Biochemist: The target is a barstar (barnase inhibitor) domain-containing protein from Carbonactinospora thermoautotrophica.

Target sequence: MTSVASLIAALPEPGVYRWRSTEPAQFVRRAAKEAGWRCYLLDGREIIDKETFLTACAQAFAFPHWFGYDWDALEECLTNLDEAPGYVVVFDDWARFAINDPEAWAAALAVFTAVVDTWWRSDIAMYVLLRGEGPEIDMPILPD

Starting binder: SERRRRRRFRAELLRLFRPVFEAMDEAYRRKKDIGSRERFRRIFRAFREDAASLDEIERELRDLLRDVRRRLR

In silico complex, binder last:
């Protein structure tokens, strides 16, 4: 049985990745927790535009009550998560958002990318894993 | 090395943002403290963009935390 710590140690550089795993998101969450990492799940079935995306993020990440529902606030709050040696965000079923509101989708990806960079410049790893079929995006595929 | 030391200091500053973040949330819940949001955002941007020294960012964060906690009393 391969330990989750071994899998995490083999991950490439922190980043935003397309992820082809078929494992249920709950197993990913459990595996991250066993390694001491924080795992957050975004269920894209109800995410179609900027408003639904920011609402889902506020809930999934437990943003503070002063969250202002804008891209700057999103970046600030995602950079101020509970302390952990690493973070994994799994965004399932992202395609509907990308197709219905492409400008907001681009902004969301830019925020994720900026947040990953800010953490990594402090030696803290964050992975944002985009799972599910969708339009072509310029993001690498996470190796198995 | 200087690179490793800087990254460690940046990690320490990220941790210092957290109690400020929490104090602002508590202030919001009690009194609708509106002044601290813009100040927090400015400090965060400076940190993100390396637009100020890390020592200056630390001072600004500690000052902000002190001010928010004072308003909570």
């Amino acid at each position: 049985m391969t330990s989750v710590a071994s899998l995490i140690a083999a991950l490439p550089e922190p980043g935003v990745y397309r992820w082809r795993s078929t494992e249920p998101a709950q197993f990913v969450r459990r595996a991250a927790k066993e390694a001491g990492w924080r795992c957050y799940l975004l269920d894209g079935r109800e995410i179609i535009d900027k408003e639904t995306f920011l609402t889902a993020c506020a809930q999934a990440f437990a943003f503070p009550h002063w969250f202002g529902y804008d891209w700057d606030a999103l970046e600030e709050c995602l950079t101020n998560l509970d302390e952990a040696p690493g973070y994994v965000v799994v965004f399932d079923d992202w395609a509907r958002f990308a197709i219905n509101d492409p400008e907001a989708w681009a902004a969301a990806l830019a925020v994720f990318t900026a947040v990953v960079d800010t953490w990594w410049r402090s030696d803290i790893a964050m992975y944002v894993l985009l799972r599910g079929e969708g339009p072509e995006i310029d993001m690498p595929i996470l190796p198995d | 090395s200087e690179r490793r030391r800087r990254r460690r200091f940046r990690a320490e500053l990220l941790r210092l943002f957290r109690p400020v973040f929490e104090a602002m949330d508590e202030a919001y819940r009690r009194k609708k403290d509106i002044g601290s949001r813009e100040r927090f955002r400015r400090i965060f941007r400076a940190f993100r963009e390396d637009a100020a020294s890390l020592d200056e960012i630390e001072r600004e964060l500690r000052d902000l935390l002190r001010d928010v906690r004072r308003r909570l009393r």

Structural biologist: Every structure and every effect on binding here comes from computation, not experiment.

Biochemist: What does swapping R to F at binder position 37 do?

Structural biologist: Predicted binding is much weaker. R37, in helix 2, rests against the target's W66 and hydrogen-bonds to its backbone. F keeps the contact but cannot make the bond, and binder residues R10 and F40 also lose contacts.

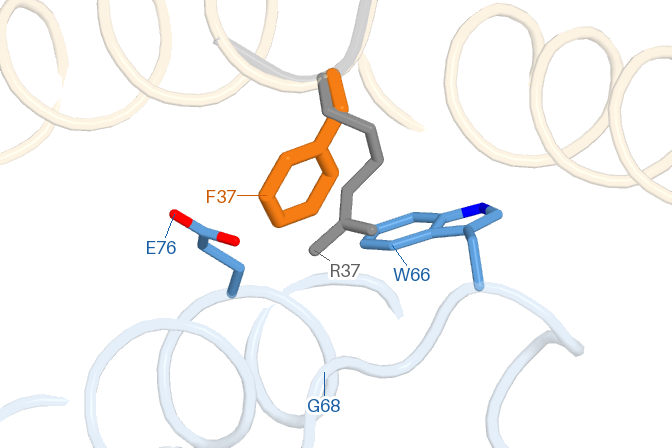
R to F at position 37 near the target's W66, G68 and E76, with the old side chain gray, the new one orange and target residues blue. These views use one predicted model apiece and draw its polar contacts as dashes; only those that persist from model to model count as bonds in the text.

Biochemist: What about R to N at position 10 with F to R at position 21?

Structural biologist: That mutant ranks far worse and cannot be placed reliably. Both sites are in helix 1: R10 touches the target's R121 and S122, while F21 nestles among its P64, W66, E76, C77 and N80. Charge probably suits that pocket poorly, though either swap could be responsible.

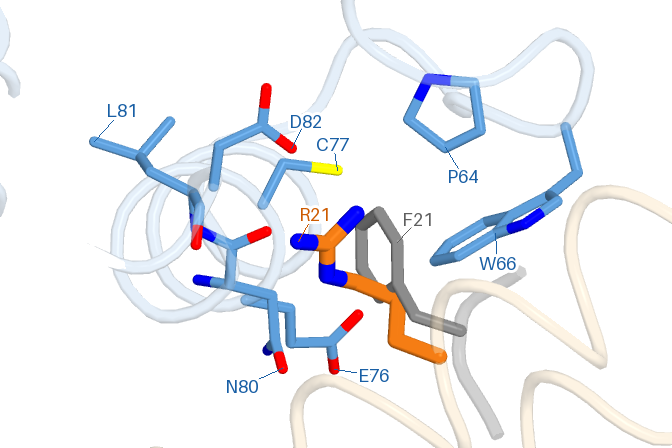
F to R at position 21, overlaid on the parent's pose, with target residues including P64, W66 and C77.

Biochemist: And R to E at position 10 alone?

Structural biologist: It is expected to hurt badly. A like-charge pairing with the target's R121 becomes a salt bridge, which sounds attractive. However, the old close contacts with R121 and S122 go, and the binder's R7 loses its contact with R121. That fit may matter more than charge.

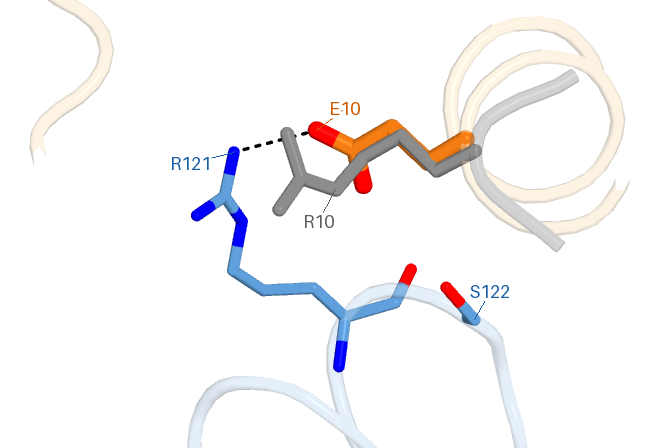
R to E at position 10 beside the target's R121 and S122.

Biochemist: How about R to Y at position 45 and D to R at position 50?

Structural biologist: Predicted binding is far weaker, with no dependable pose. R45 in helix 2 forms a salt bridge with the target's D72, and D50, in a loop, forms one with its R121. The swaps remove both pairings and could add repulsion at R121.

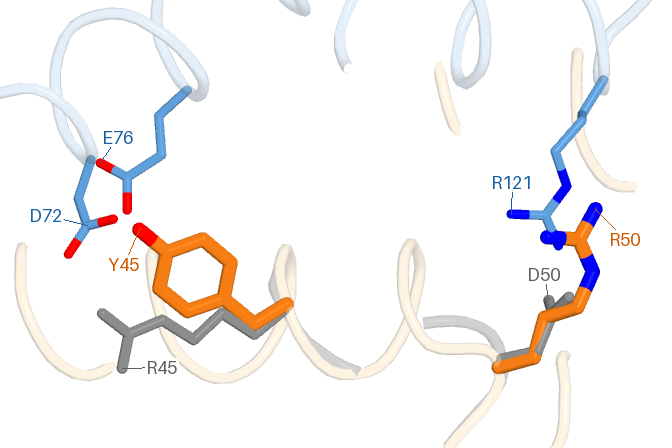
The swaps at positions 45 and 50, overlaid on the parent's pose, with the target's D72, E76 and R121.

Biochemist: Take A to L at position 11 with R to G at position 18.

Structural biologist: The pair ranks much worse, and its placement is uncertain. A11 only grazes the target's S122, whereas R18 pairs with its D82 and hydrogen-bonds to its N80 backbone. Glycine offers neither interaction and may loosen helix 1, but leucine could also contribute.

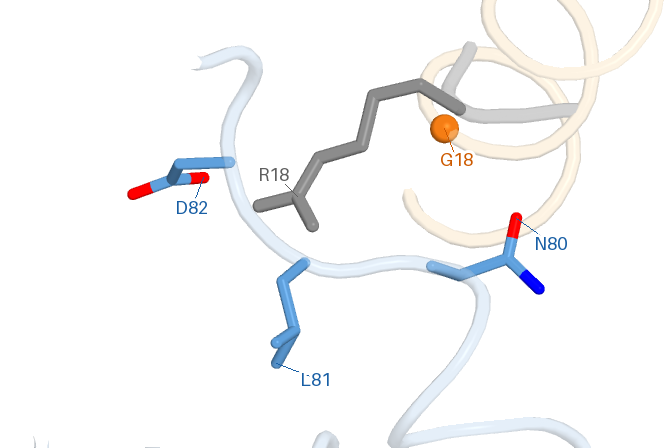
R to G at position 18, overlaid on the parent's pose, near the target's N80, L81 and D82.

Biochemist: What happens with D to E at position 25?

Structural biologist: This is expected to hurt greatly, and no clear pose emerges. D25, in helix 1, touches the target's P64 and hydrogen-bonds to both the backbone and side chain of its H65. The charge is unchanged, so the extra length probably spoils that geometry.

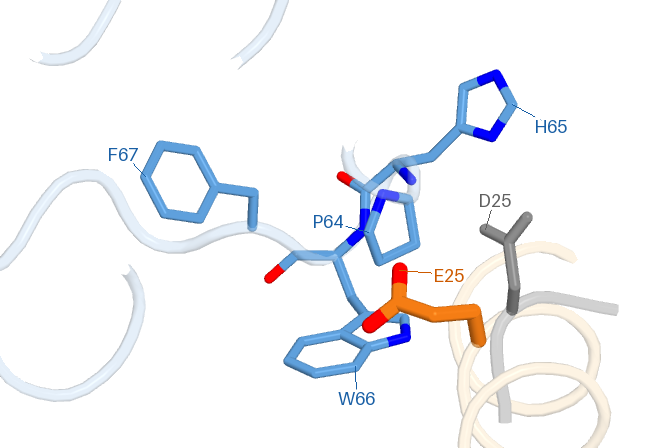
D to E at position 25, overlaid on the parent's pose, with the target's P64 through F67.

Biochemist: And F to N at position 17?

Structural biologist: Predicted binding is stronger, so this becomes the parent sequence. F17, in helix 1, hardly reaches the target's N80, while N17 settles against it. A small amide may suit that polar neighbor better, even though the binder's R18 loses its bond to the N80 backbone.

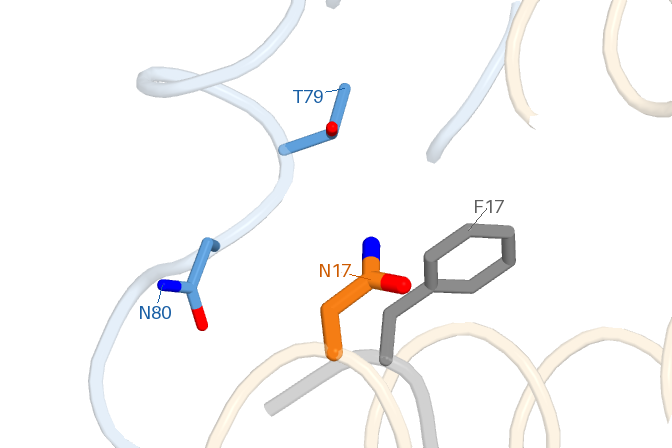
F to N at position 17 beside the target's T79 and N80.

Biochemist: What of F to H at position 44 with E to R at position 60?

Structural biologist: The mutant ranks far worse, without a trustworthy pose. F44, in helix 2, lies across the target's E75, E76 and T79. E60, in helix 3, makes no lasting target contact, so suspicion falls on position 44.

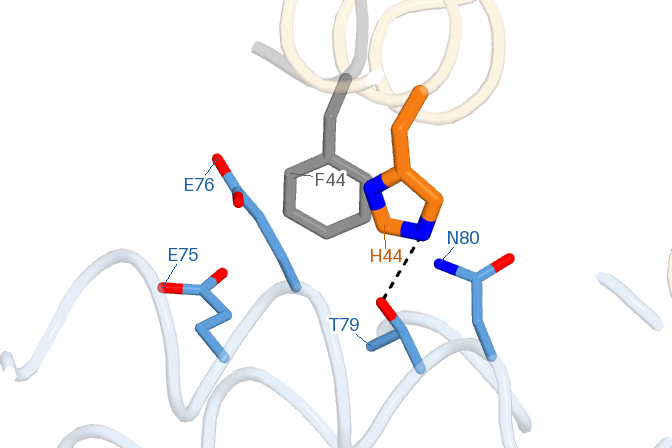
F to H at position 44 near the target's E75, E76, T79 and N80.

Biochemist: Then F to H at position 44 by itself?

Structural biologist: Predicted binding is again much weaker. H44 hydrogen-bonds to the target's N80 in place of the old contacts, and the binder shifts, with its R3 replacing R7 at the target's W120 backbone. The larger, nonpolar ring seems to keep the binder seated.

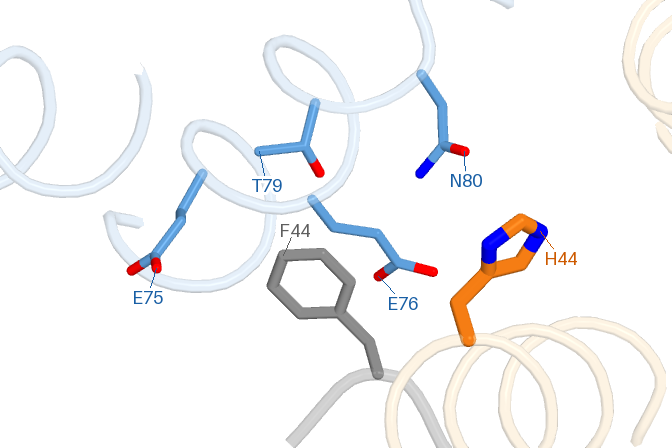
The lone swap of F to H at position 44, with the target's E75, E76, T79 and N80.

Biochemist: Suppose R to F at position 37 accompanies F to H at position 44.

Structural biologist: Together they are expected to hurt severely, and the pose is unresolved. They alter helix 2 at both the target's W66 and its E75, E76 and T79 patch, with no sign of compensating for each other.

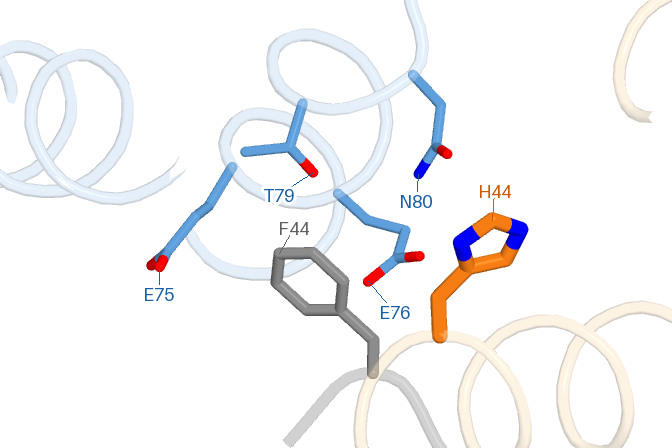
F to H at position 44 in the double mutant, near the target's E75, E76, T79 and N80.

Biochemist: And R to F at position 37 alone, now that the parent carries N17?

Structural biologist: It ranks worse. Here both R and F simply lean on the target's W66, and the binder's R18 gains a hydrogen bond with the target's N80. Those contacts don't explain the drop.

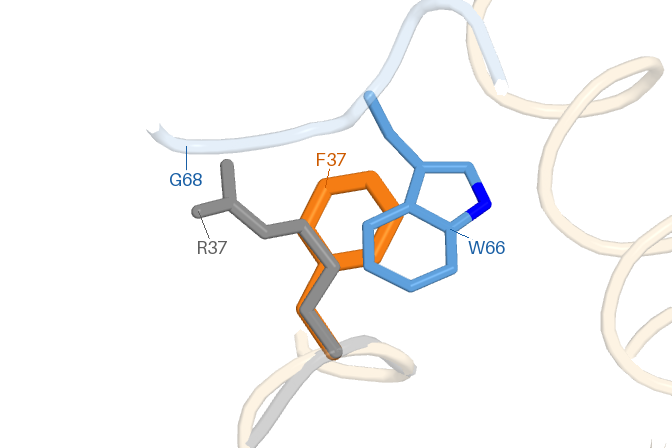
R to F at position 37 beside the target's W66 and G68.

Biochemist: How do R to E at position 6 and A to V at position 27 fare?

Structural biologist: They are expected to help, and both join the parent sequence. Neither helix 1 position touches the target consistently, before or after, so contacts offer no explanation and neither swap can take the credit alone.

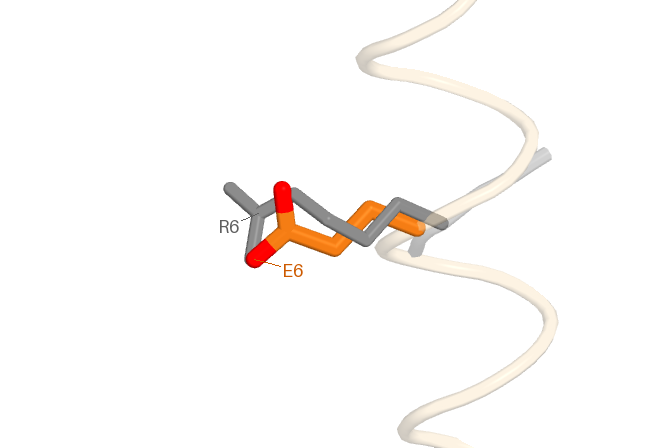
R to E at position 6, with no target residue close enough to draw.

Biochemist: What about Y to M at position 28?

Structural biologist: Predicted binding is far weaker, with no reliable placement. Y28, in helix 1, lies against the target's H65 and W66. Flexible methionine probably cannot replace a flat aromatic face beside those rings.

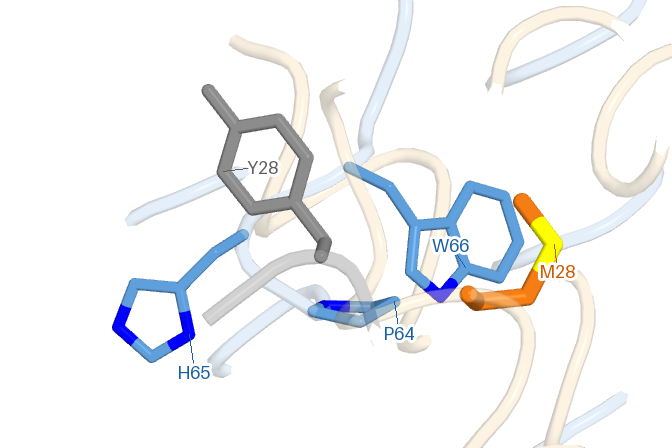
Y to M at position 28, overlaid on the parent's pose, with the target's P64, H65 and W66.

Biochemist: And R to N at position 48?

Structural biologist: That ranks much worse and leaves the pose in doubt. R48, in helix 2, lies along the target's E75 and forms a salt bridge with it. Asparagine has neither the reach nor the charge.

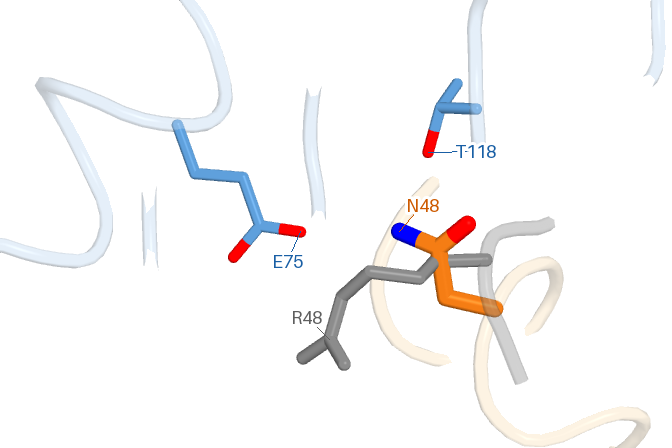
R to N at position 48, overlaid on the parent's pose, near the target's E75 and T118.

Biochemist: Consider M to I at position 24 with R to F at position 37.

Structural biologist: Predicted binding is weaker. I24, in helix 1, touches the target's W66 as M24 does. F37 adds contact with the target's E76 but lacks the bond R37 makes to the W66 backbone in this parent. The binder's D25 also trades its H65 bonds for one to W66. The swap at 37 ranks worse alone, so isoleucine's share is unclear.

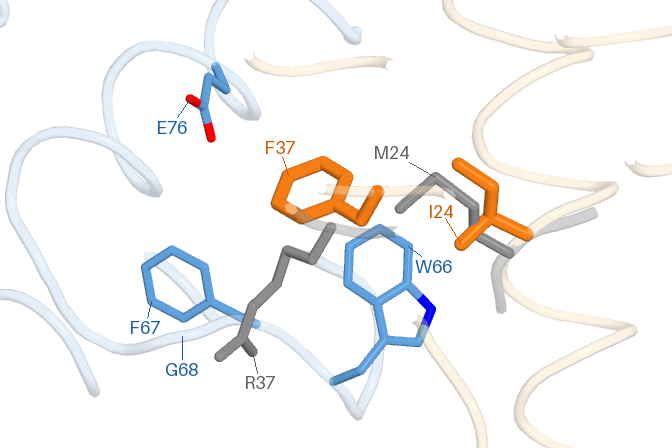
The swaps at positions 24 and 37, with the target's W66, F67, G68 and E76.

Biochemist: What about F to L at position 47 and R to L at position 48?

Structural biologist: They are expected to hurt considerably. Position 47 loses a faint contact with the target's T118. L48 touches T118 but gives up the E75 salt bridge, and the binder's R10 and L14 lose contacts too. As with asparagine, the missing charge at 48 is a plausible cause.

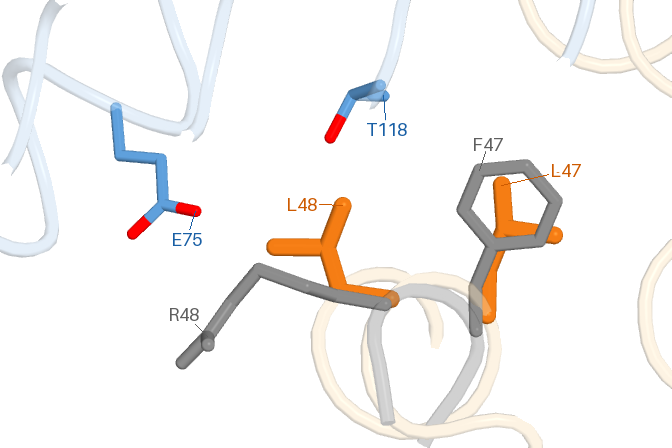
The swaps to L at positions 47 and 48, near the target's E75 and T118.

Biochemist: And R to M at position 18?

Structural biologist: The mutant ranks far worse and has no convincing pose. Methionine keeps much of arginine's length but cannot form the salt bridge with the target's D82, suggesting that the charge matters.

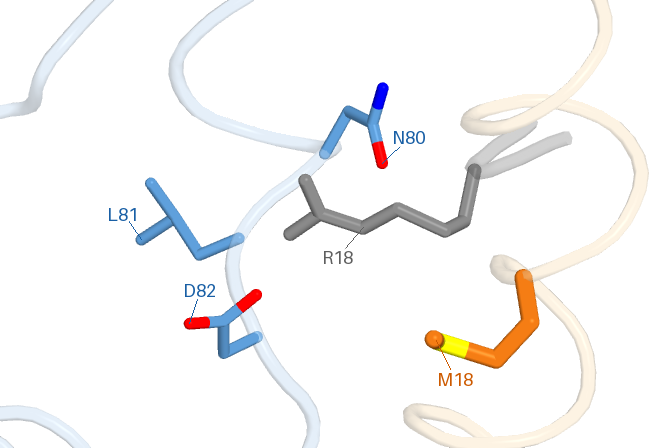
R to M at position 18, overlaid on the parent's pose, with the target's N80, L81 and D82.

Biochemist: How about F to G at position 21 with R to N at position 29?

Structural biologist: Predicted binding is much weaker, and the binder cannot be positioned with confidence. R29 merely brushes the target's H65, whereas removing F21's ring empties the pocket around its P64, W66 and C77. That is the likelier cause, though it is not isolated.

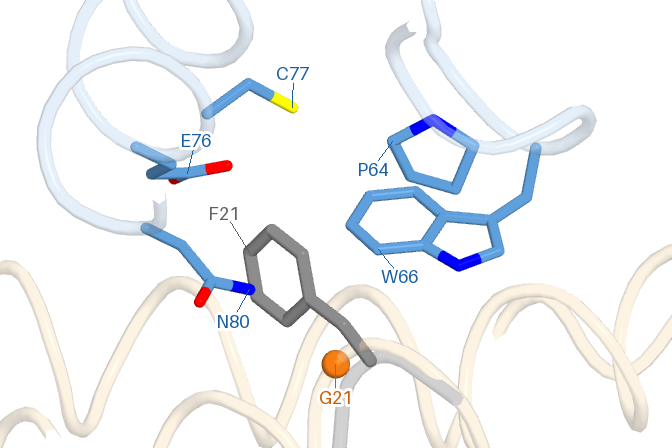
F to G at position 21, overlaid on the parent's pose, with the target's P64, W66, E76, C77 and N80.

Biochemist: Which design comes out best overall?

Structural biologist: The one with F to N at position 17, R to E at position 6 and A to V at position 27. It ranks far better than the start, with a confidently predicted interface.

Final sequence: SERRRERRFRAELLRLNRPVFEAMDEVYRRKKDIGSRERFRRIFRAFREDAASLDEIERELRDLLRDVRRRLR

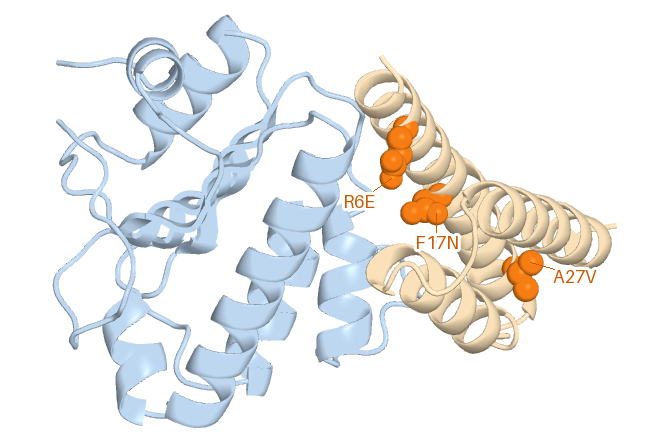
The final complex, with the target pale blue, the binder pale orange and the changed side chains as orange spheres.

Biochemist: So what does this target want from a binder?

Structural biologist: The predictions favor aromatic contacts surrounded by well-placed charges. Binder F44 covers the target's E75, E76 and T79, and Y28 meets its H65 and W66. F21 fills the pocket beside W66, though it is only ever changed alongside another position.

Long, positive side chains suit the target's acidic residues: binder R18 for D82 and R48 for E75, with R41 and R45 modelled against the patch of D70, D72 and E76. The predictions also favor short D25 at the target's H65, small polar N17 at its N80, and arginine at binder positions 37 and 10, beside its W66 and R121 respectively.

They argue against shrinking the aromatics, neutralizing R18 or R48, lengthening D25, putting F at 37, or giving up R10's fit merely to gain a salt bridge.